Side-chain replacements in a minibinder against a PorT family protein

The binder covered a stretch of β-strands and adjoining loops on a PorT family protein from a Sphingobacteriales bacterium, a surface mixing aromatic and aliphatic side chains with small polar and acidic ones. The starting design, a helical minibinder of 88 residues, lay against it mainly through its first helix.

Target sequence: MKKIINSLAVLFILITGLQAQSPRIGFNAGVLLSKYKMTEQNVTVSSDNRVGFNAGIMADVPVGKDFSFQPGLSFLQKGGKTSESFFGATISSTTSLNYLELPLNFVYKIKSKTGSFLIGAGPCMSYALSGKNKVTDGSGNTESHNIKFGSSDSSDLKRFEFSGNILAGYEFAGGFFASINYNIGLSNLDPQGGTKAKNYYAGLRIGYLLPMKGKKK

Starting binder sequence: DSYSRYYFKFFFGFVVLSRLLNDDKYEERGKKLEKLYEGKSEKIKEKFRKKIFELVEIVIEKIHDKEELEKDIEETLDEMEEILEEDE

Computed backbone of the complex, before any changes:
Amino acid sequence: MKKIINSLAVLFILITGLQAQSPRIGFNAGVLLSKYKMTEQNVTVSSDNRVGFNAGIMADVPVGKDFSFQPGLSFLQKGGKTSESFFGATISSTTSLNYLELPLNFVYKIKSKTGSFLIGAGPCMSYALSGKNKVTDGSGNTESHNIKFGSSDSSDLKRFEFSGNILAGYEFAGGFFASINYNIGLSNLDPQGGTKAKNYYAGLRIGYLLPMKGKKK
Amino acid sequence: DSYSRYYFKFFFGFVVLSRLLNDDKYEERGKKLEKLYEGKSEKIKEKFRKKIFELVEIVIEKIHDKEELEKDIEETLDEMEEILEEDE
């Protein structure tokens, strides 16, 4: 027991020693285009994009030479739109989904004169806060339903989402950054399991990483 | 009410129905229905739109049985024409 505890303590010290540079805290905000896709019986359909927003906090934790771990916590709006005409009858649907997103990105930084290029990827977990589906007919009449999240037979969508994220961007020496990302839903959102349903989004973000006391760059 | 229940299945059927009805074999029938629809009262238009949701349900249930799917679509289109033709 004590030998195992001592080995874990040495491993923890070695991991913390890889962080010779100070962590930074920051925030970011951006816009995104989101859609959802569904597959049933080898037929795949995709919604139109919906414009959404994100805002959040993040950390930049150096974990090796030129590598950082960037966990974050963001409010994020996903969804999608569709509009179809059937013999002159137009029916439109807008889905709005509010998530709390936890991206866990690993970022490689390529130094340049004015800052660093960023290339990264990582898993991402999301927790649904609220959602609404709005259906509008051609006369402007609108019916809205609050989306019920859960895993029961009466649920509309699952509350948790697992996704993958890739990003590229640029961080200026002063701590400002801009990036693009593409987020690919990996878990099925359909609580009944009869279809495969997934969210996708592309985002453009800006942010700022605060300098930490005693850090020299 | 009901068309937000089973949210993803309804969306799937909605888009697939749009693809099916944009086939050349429905072009002439579709033009007829479109002309009739534009001139109708909102109450009749609402009845017509309810039939569209019935077609979505048919697609969801029968997407993998082409013969039965096509049969039920044709029957429902006949009912939709009757809705538009009876209320002058």
């Amino acid at each position: 027991m004590k030998k195992i505890i001592n080995s874990l303590a040495v491993l923890f010290i070695l991991i913390t020693g890889l962080q010779a540079q100070s962590p930074r805290i920051g925030f970011n905000a951006g816009v995104l285009l989101s859609k959802y896709k569904m597959t049933e019986q080898n037929v795949t359909v995709s919604s139109d994009n919906r414009v959404g927003f994100n805002a959040g906090i993040m950390a930049d934790v150096p974990v090796g030479k030129d590598f950082s771990f960037q966990p974050g916590l963001s409010f994020l709006q996903k969804g999608g739109k569709t509009s179809e005409s059937f013999f002159g009858a137009t029916i439109s649907s807008t889905t709005s989904l509010n998530y709390l997103e936890l991206p866990l990105n690993f970022v490689y930084k390529i130094k340049s004169k004015t800052g660093s290029f960023l290339i990264g990827a990582g898993p991402c977990m999301s927790y649904a806060l609220s959602g609404k589906n709005k259906v509008t007919d051609g006369s402007g009449n609108t019916e809205s339903h609050n989306i019920k999240f859960g895993s029961s037979d009466s649920s509309d969508l699952k509350r948790f989402e697992f996704s993958g994220n890739i990003l590229a961007g640029y961080e200026f020496a002063g701590g400002f950054f801009a990036s693009i990302n593409y987020n690919i839903g990996l878990s099925n959102l359909d609580p009944q399991g009869g279809t495969k349903a997934k969210n996708y989004y592309a985002g453009l973000r800006i942010g700022y990483l605060l300098p930490m006391k005693g850090k020299k760059k | 009410d009901s068309y937000s229940r089973y949210y993803f299945k309804f969306f799937f059927g909605f888009v697939v129905l749009s693809r099916l009805l944009n086939d050349d074999k429905y072009e002439e029938r579709g033009k007829k229905l479109e002309k009739l629809y534009e001139g109708k009262s909102e109450k009749i238009k609402e009845k017509f739109r309810k039939k569209i949701f019935e077609l979505v349900e048919i697609v969801i249930e029968k997407i993998h049985d082409k013969e039965e799917l096509e049969k039920d679509i044709e029957e429902t289109l006949d009912e939709m024409e009757e809705i538009l033709e009876e209320d002058e």

All structures and outcomes below were computed by a structure prediction model, and none was tested experimentally. Each trial altered the best design so far, termed the baseline, and was compared with it.

1. K9V replaced a lysine in the binder's first helix that only grazed the target's Met38 and Thr195. The ranking was essentially unchanged, and the baseline stayed. Valine still brushed Met38, suggesting that the lysine contributed little in this pose.

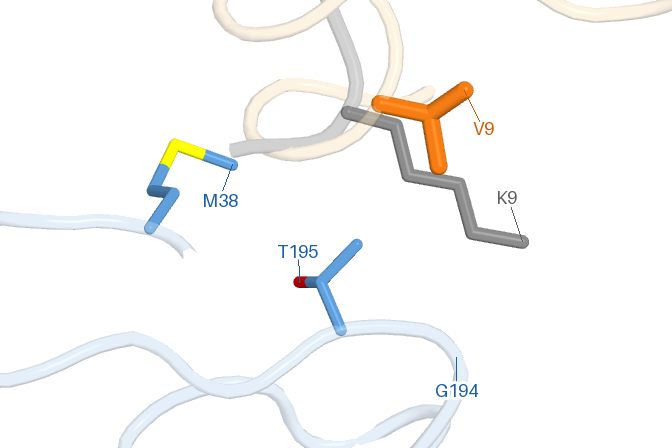
K9V beside the target's Met38, Gly194 and Thr195, with the old side chain gray, the new one orange and target residues blue. Here and below, any dashes link polar atoms that lie close in one sampled model; the text follows the consensus of the predictions, so the two can differ.

2. F11L and F48L exchanged two binder phenylalanines. Phe11 had lain against the target's Tyr36, Met38, Val45, Ser46, Ser47 and Thr82, and Phe48, in the third helix, against its Phe87 and Ala89. Predicted binding was weaker, and no reliable pose emerged. Leucine may have covered too little surface at either site.

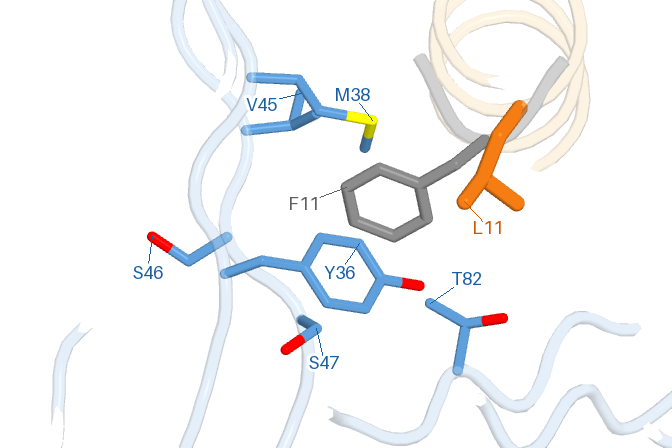
F11L among the target's Tyr36, Met38, Val45, Ser46, Ser47 and Thr82.

3. V16P was combined with I52G. The binder's Val16 had scarcely reached the target's Val43 and Val45, whereas its Ile52 rested on the target's Phe86 and Ile91. The variant ranked far worse and could not be placed with confidence. Both proline and glycine tend to destabilize helices, and glycine also removed a hydrophobic contact, so either could have been responsible.

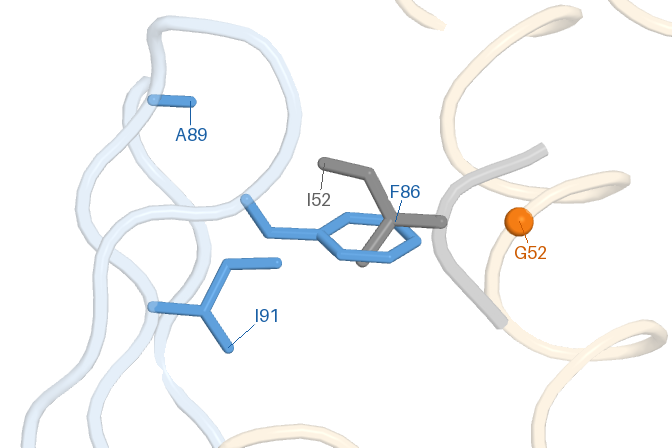
I52G near the target's Phe86, Ala89 and Ile91.

4. Y3E and L21T altered opposite ends of the binder's first helix. Tyr3 had touched the target's Val135 and hydrogen-bonded to its Glu143, while Leu21 met its Phe86 and Phe87. This design was inferior by the score, and its pose was uncertain. Glutamate might have repelled Glu143, and threonine offered the rings less nonpolar surface, but the effects could not be separated.

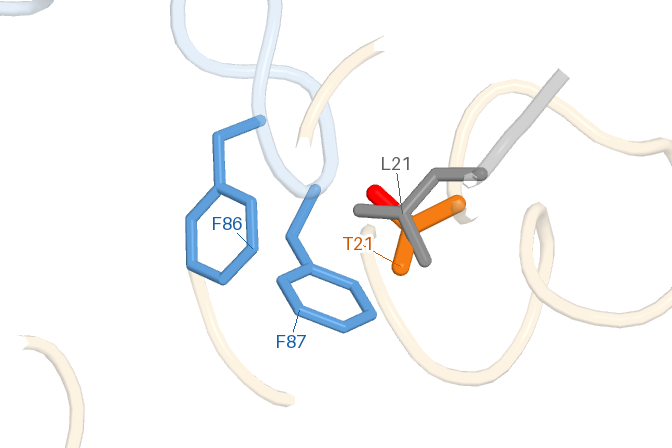
L21T next to the target's Phe86 and Phe87.

5. L21N changed only the binder leucine lying against the target's Phe86 and Phe87. Predicted binding was much weaker, with no dependable pose. A polar amide is costly to bury against aromatic rings, and this result, consistent with the threonine variant, suggested a need for a hydrophobic side chain here.

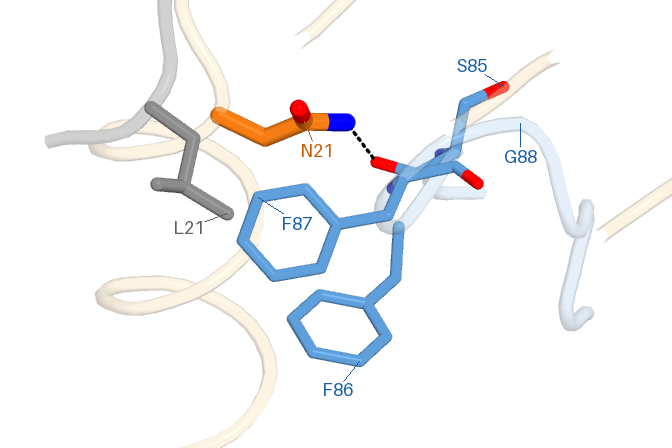
L21N alongside the target's Ser85, Phe86, Phe87 and Gly88.

6. F14Y was paired with F48M. The binder's Phe14 had contacted the target's Thr82, Glu84, Phe86 and Ile91, and its Phe48 the target's Phe87 and Ala89. The pair ranked worse, leaving the binder's placement unresolved. The added hydroxyl may have fitted poorly, or methionine may have been an inadequate substitute for a flat ring.

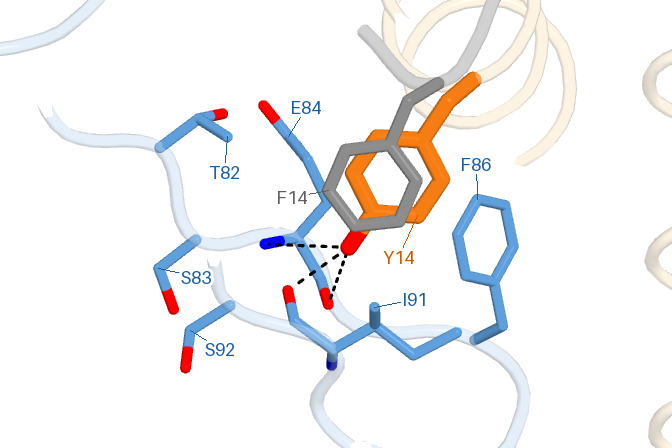
F14Y near the target's Thr82, Glu84, Phe86 and Ile91.

7. F48L alone removed the binder ring that met the target's Phe87 and Ala89. The replacement was expected to reduce affinity, and again no trustworthy pose was obtained. Aromatic packing at this site therefore seemed to matter. Because this change could account for the decline in trial 2, the effect of F11L remained unknown.

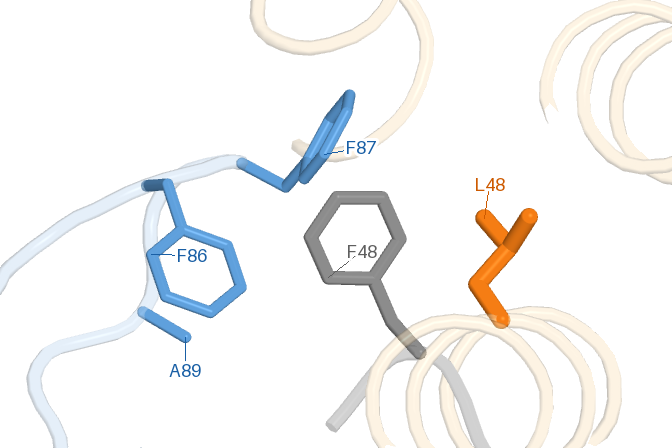
F48L beside the target's Phe86, Phe87 and Ala89.

8. F8Y and E34N were introduced together. The binder's Phe8 had nestled among the target's Tyr36, Met38, Leu157, Leu189 and Ala197, and Glu34, in the second helix, had touched its Phe87 and Gly88. The design ranked level with the baseline, which was retained. Tyrosine instead met the target's Asp156 and hydrogen-bonded to its Gln192, asparagine kept the Phe87 contact, and the binder's Lys9 gained a salt bridge to the target's Glu40. New polar interactions may have offset the lost packing.

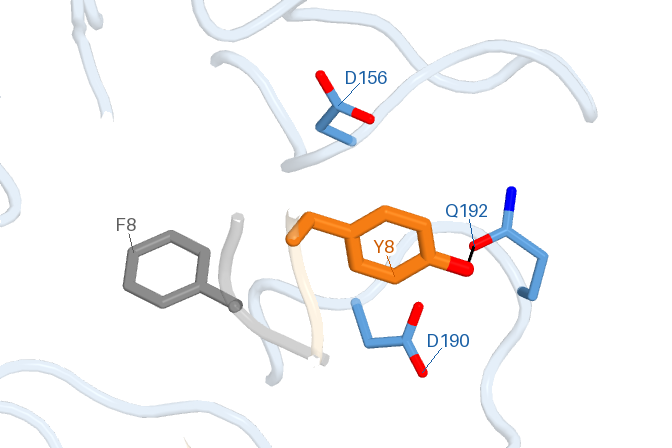
F8Y near the target's Asp156, Asp190 and Gln192, with the old binder laid onto the new pose.

9. S18K replaced a serine in the binder's first helix that hydrogen-bonded to the target's Glu84 and touched its Phe86. The variant was predicted to bind far more tightly and became the baseline. Lysine formed a salt bridge with Glu84, hydrogen-bonded to the backbone of the target's Ser85 and still lay against Phe86. Its long, positively tipped chain probably suited an acid with an aromatic neighbor. The binder's Ser4 and Arg5 also gained hydrogen bonds, to the target's Asp156 and Asp153 respectively.

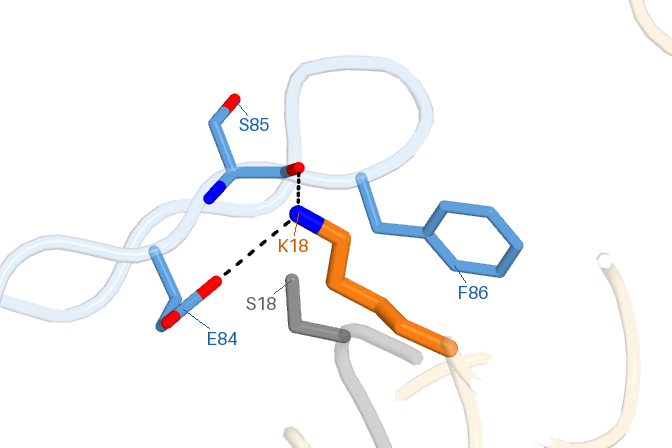
S18K with the target's Glu84, Ser85 and Phe86.

10. K9S and E34A shortened two charged binder residues. In the new baseline, Lys9 hydrogen-bonded to the target's Thr195 and Glu34 rested on its Phe87. The result was greatly inferior by the score. The pose shifted, with serine merely skimming the target's Met38 and alanine still touching Phe87. The lost hydrogen bond may have mattered, although both positions had tolerated other replacements before S18K, and neither change was tested alone.

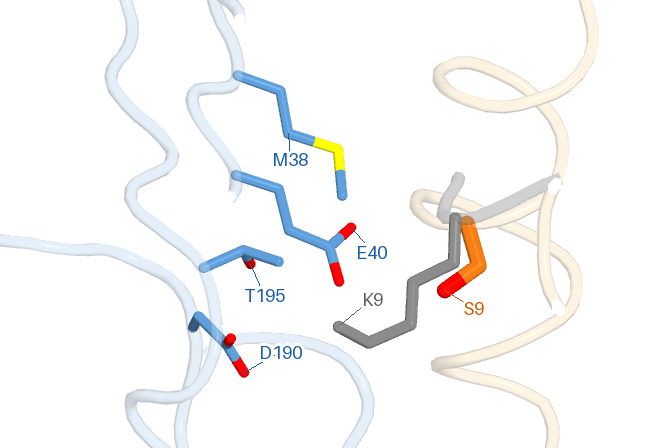
K9S near the target's Met38, Glu40, Asp190 and Thr195.

11. Y7F removed the hydroxyl from the binder's Tyr7, which hydrogen-bonded to the target's Thr82 and lay on its Ser93 and Val135. Predicted binding hardly changed, so the baseline stood. Phenylalanine preserved both packing contacts without the hydrogen bond, implying that the hydroxyl was dispensable.

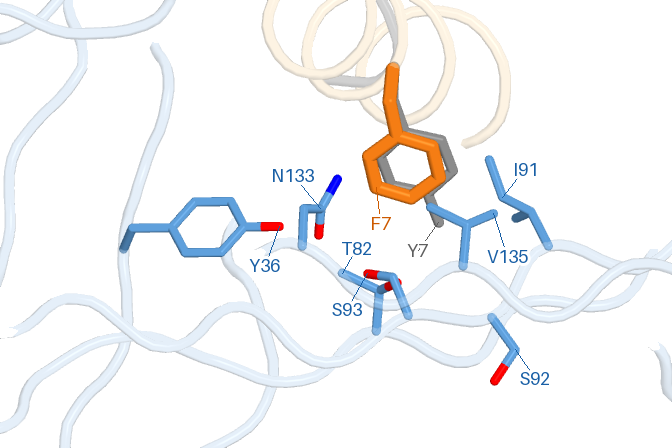
Y7F near the target's Thr82, Ser93 and Val135.

12. V15I was combined with I60P. The binder's Val15 had touched the target's Val45 and Glu84, while Ile60, in the third helix, had no consistent target contact. The design ranked far worse. In a shifted pose, isoleucine kept the Val45 contact and proline just reached the target's Glu40. Proline, lacking a backbone amide hydrogen, plausibly distorted the helix, though a cost from isoleucine could not be excluded.

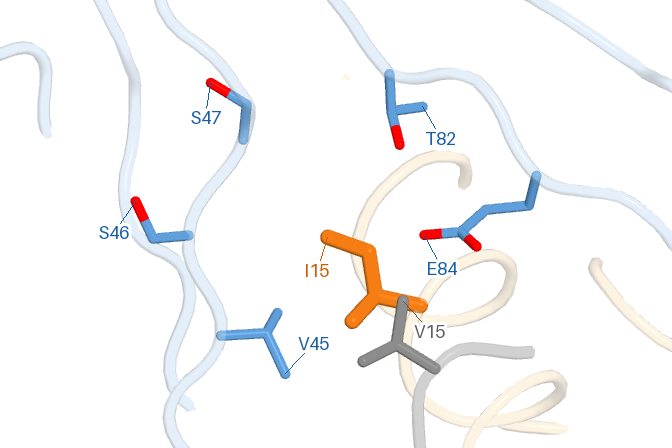
V15I beside the target's Val45, Thr82 and Glu84.

13. F12Y and K18Y placed two tyrosines in the binder's first helix. Phe12 had covered the target's Met38, Thr39, Glu40, Val43 and Val45, and Lys18 had engaged its Glu84, Ser85 and Phe86. Predicted binding was far weaker, and no credible pose was found. Losing the positive charge beside Glu84 was a likely cause, in keeping with trial 9, but the hydroxyl at position 12 may also have contributed.

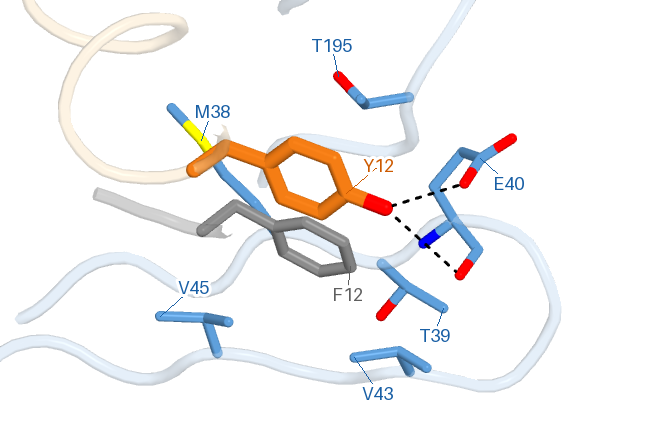
F12Y near the target's Met38, Glu40, Val43 and Val45.

14. F14M and R49Y changed the binder's first and third helices. Phe14 now contacted the target's Glu84, Ser85, Phe86, Ala89 and Ile91, and Arg49 its Gly88 and Ala89. Together they were expected to enhance affinity, and both entered the baseline. The pose moved, and methionine settled against the target's Thr82, Ser83, Glu84 and Ile91. Tyrosine spanned the target's Ala89, Ile91, Asp137 and Gly138, hydrogen-bonding to the backbone of Thr90 and Gly138. Methionine's flexibility or tyrosine's broader contact could have helped, but neither could be credited individually.

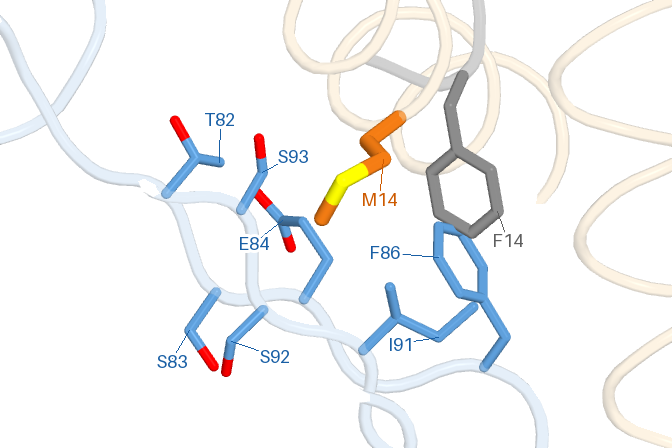
F14M among the target's Thr82, Ser83, Glu84 and Ile91.

15. I52L substituted an isomer for the binder isoleucine resting on the target's Phe86 and Ile91. The variant was superior by the score and was adopted as the baseline. Leucine had the same partners, while the binder's Phe53 gained contact with the target's Asp137 and its Tyr7 lost a hydrogen bond to the target's His145. The contacts did not clearly explain the gain; leucine's greater helix propensity or different shape may have contributed.

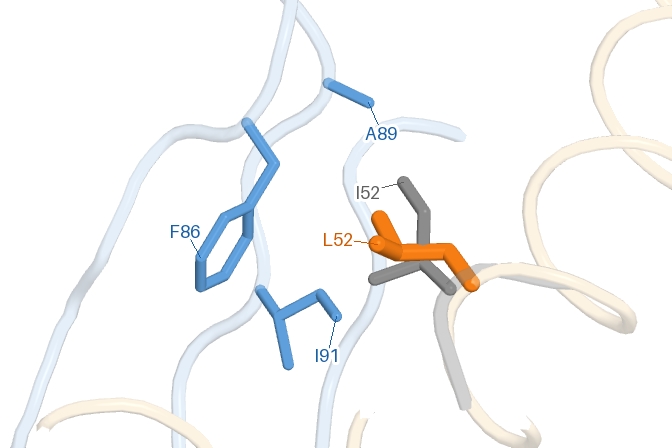
I52L beside the target's Phe86, Ala89 and Ile91.

16. F11N was paired with V15I. The binder's Phe11 had lain across the target's Tyr36, Met38, Val45, Ser46 and Ser47, and its Val15 against the target's Val45. The design was predicted to bind more weakly and was set aside. Asparagine hydrogen-bonded to the target's Tyr36 and Ser93, and isoleucine touched its Val45 and Thr82. The new bonds perhaps failed to compensate for the ring's broad packing, although isoleucine, present in both this trial and trial 12, might itself have been unfavorable.

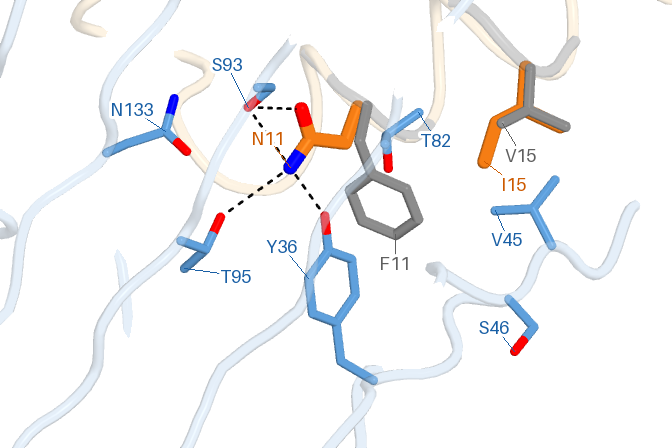
F11N and V15I near the target's Tyr36, Val45, Thr82 and Ser93.

The best design overall was that of trial 15, carrying F14M, S18K, R49Y and I52L. It ranked far better than the starting design, and its interface was predicted with confidence.

Final binder sequence: DSYSRYYFKFFFGMVVLKRLLNDDKYEERGKKLEKLYEGKSEKIKEKFYKKLFELVEIVIEKIHDKEELEKDIEETLDEMEEILEEDE

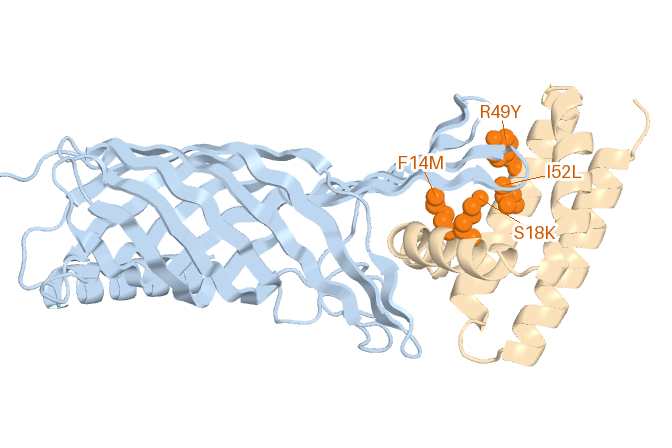
The final complex, with the target pale blue, the binder pale orange and side chains that differ from the start as orange spheres.

The predictions favored a hydrophobic grip on the target's Phe86, Phe87, Ala89 and Ile91, supplied by the binder's Leu21, Phe48 and Leu52. They also favored lysine at binder position 18, beside the target's Glu84 and the Ser85 backbone, although its salt bridge was not evident in the final model. Met14 and Tyr49 in the binder were supported only as a pair. The binder's Phe11 and Phe12 covered the target's Met38 and Val45, and keeping these rings appeared prudent, though neither was replaced alone. Binder positions 7 and 8 accepted either phenylalanine or tyrosine in the designs tested.

The predictions argued against a small polar residue at binder position 21 and a nonaromatic one at position 48. Less directly, because other replacements accompanied them, they disfavored proline or glycine within the helices, the loss of Lys18 and the joint shortening of Lys9 and Glu34.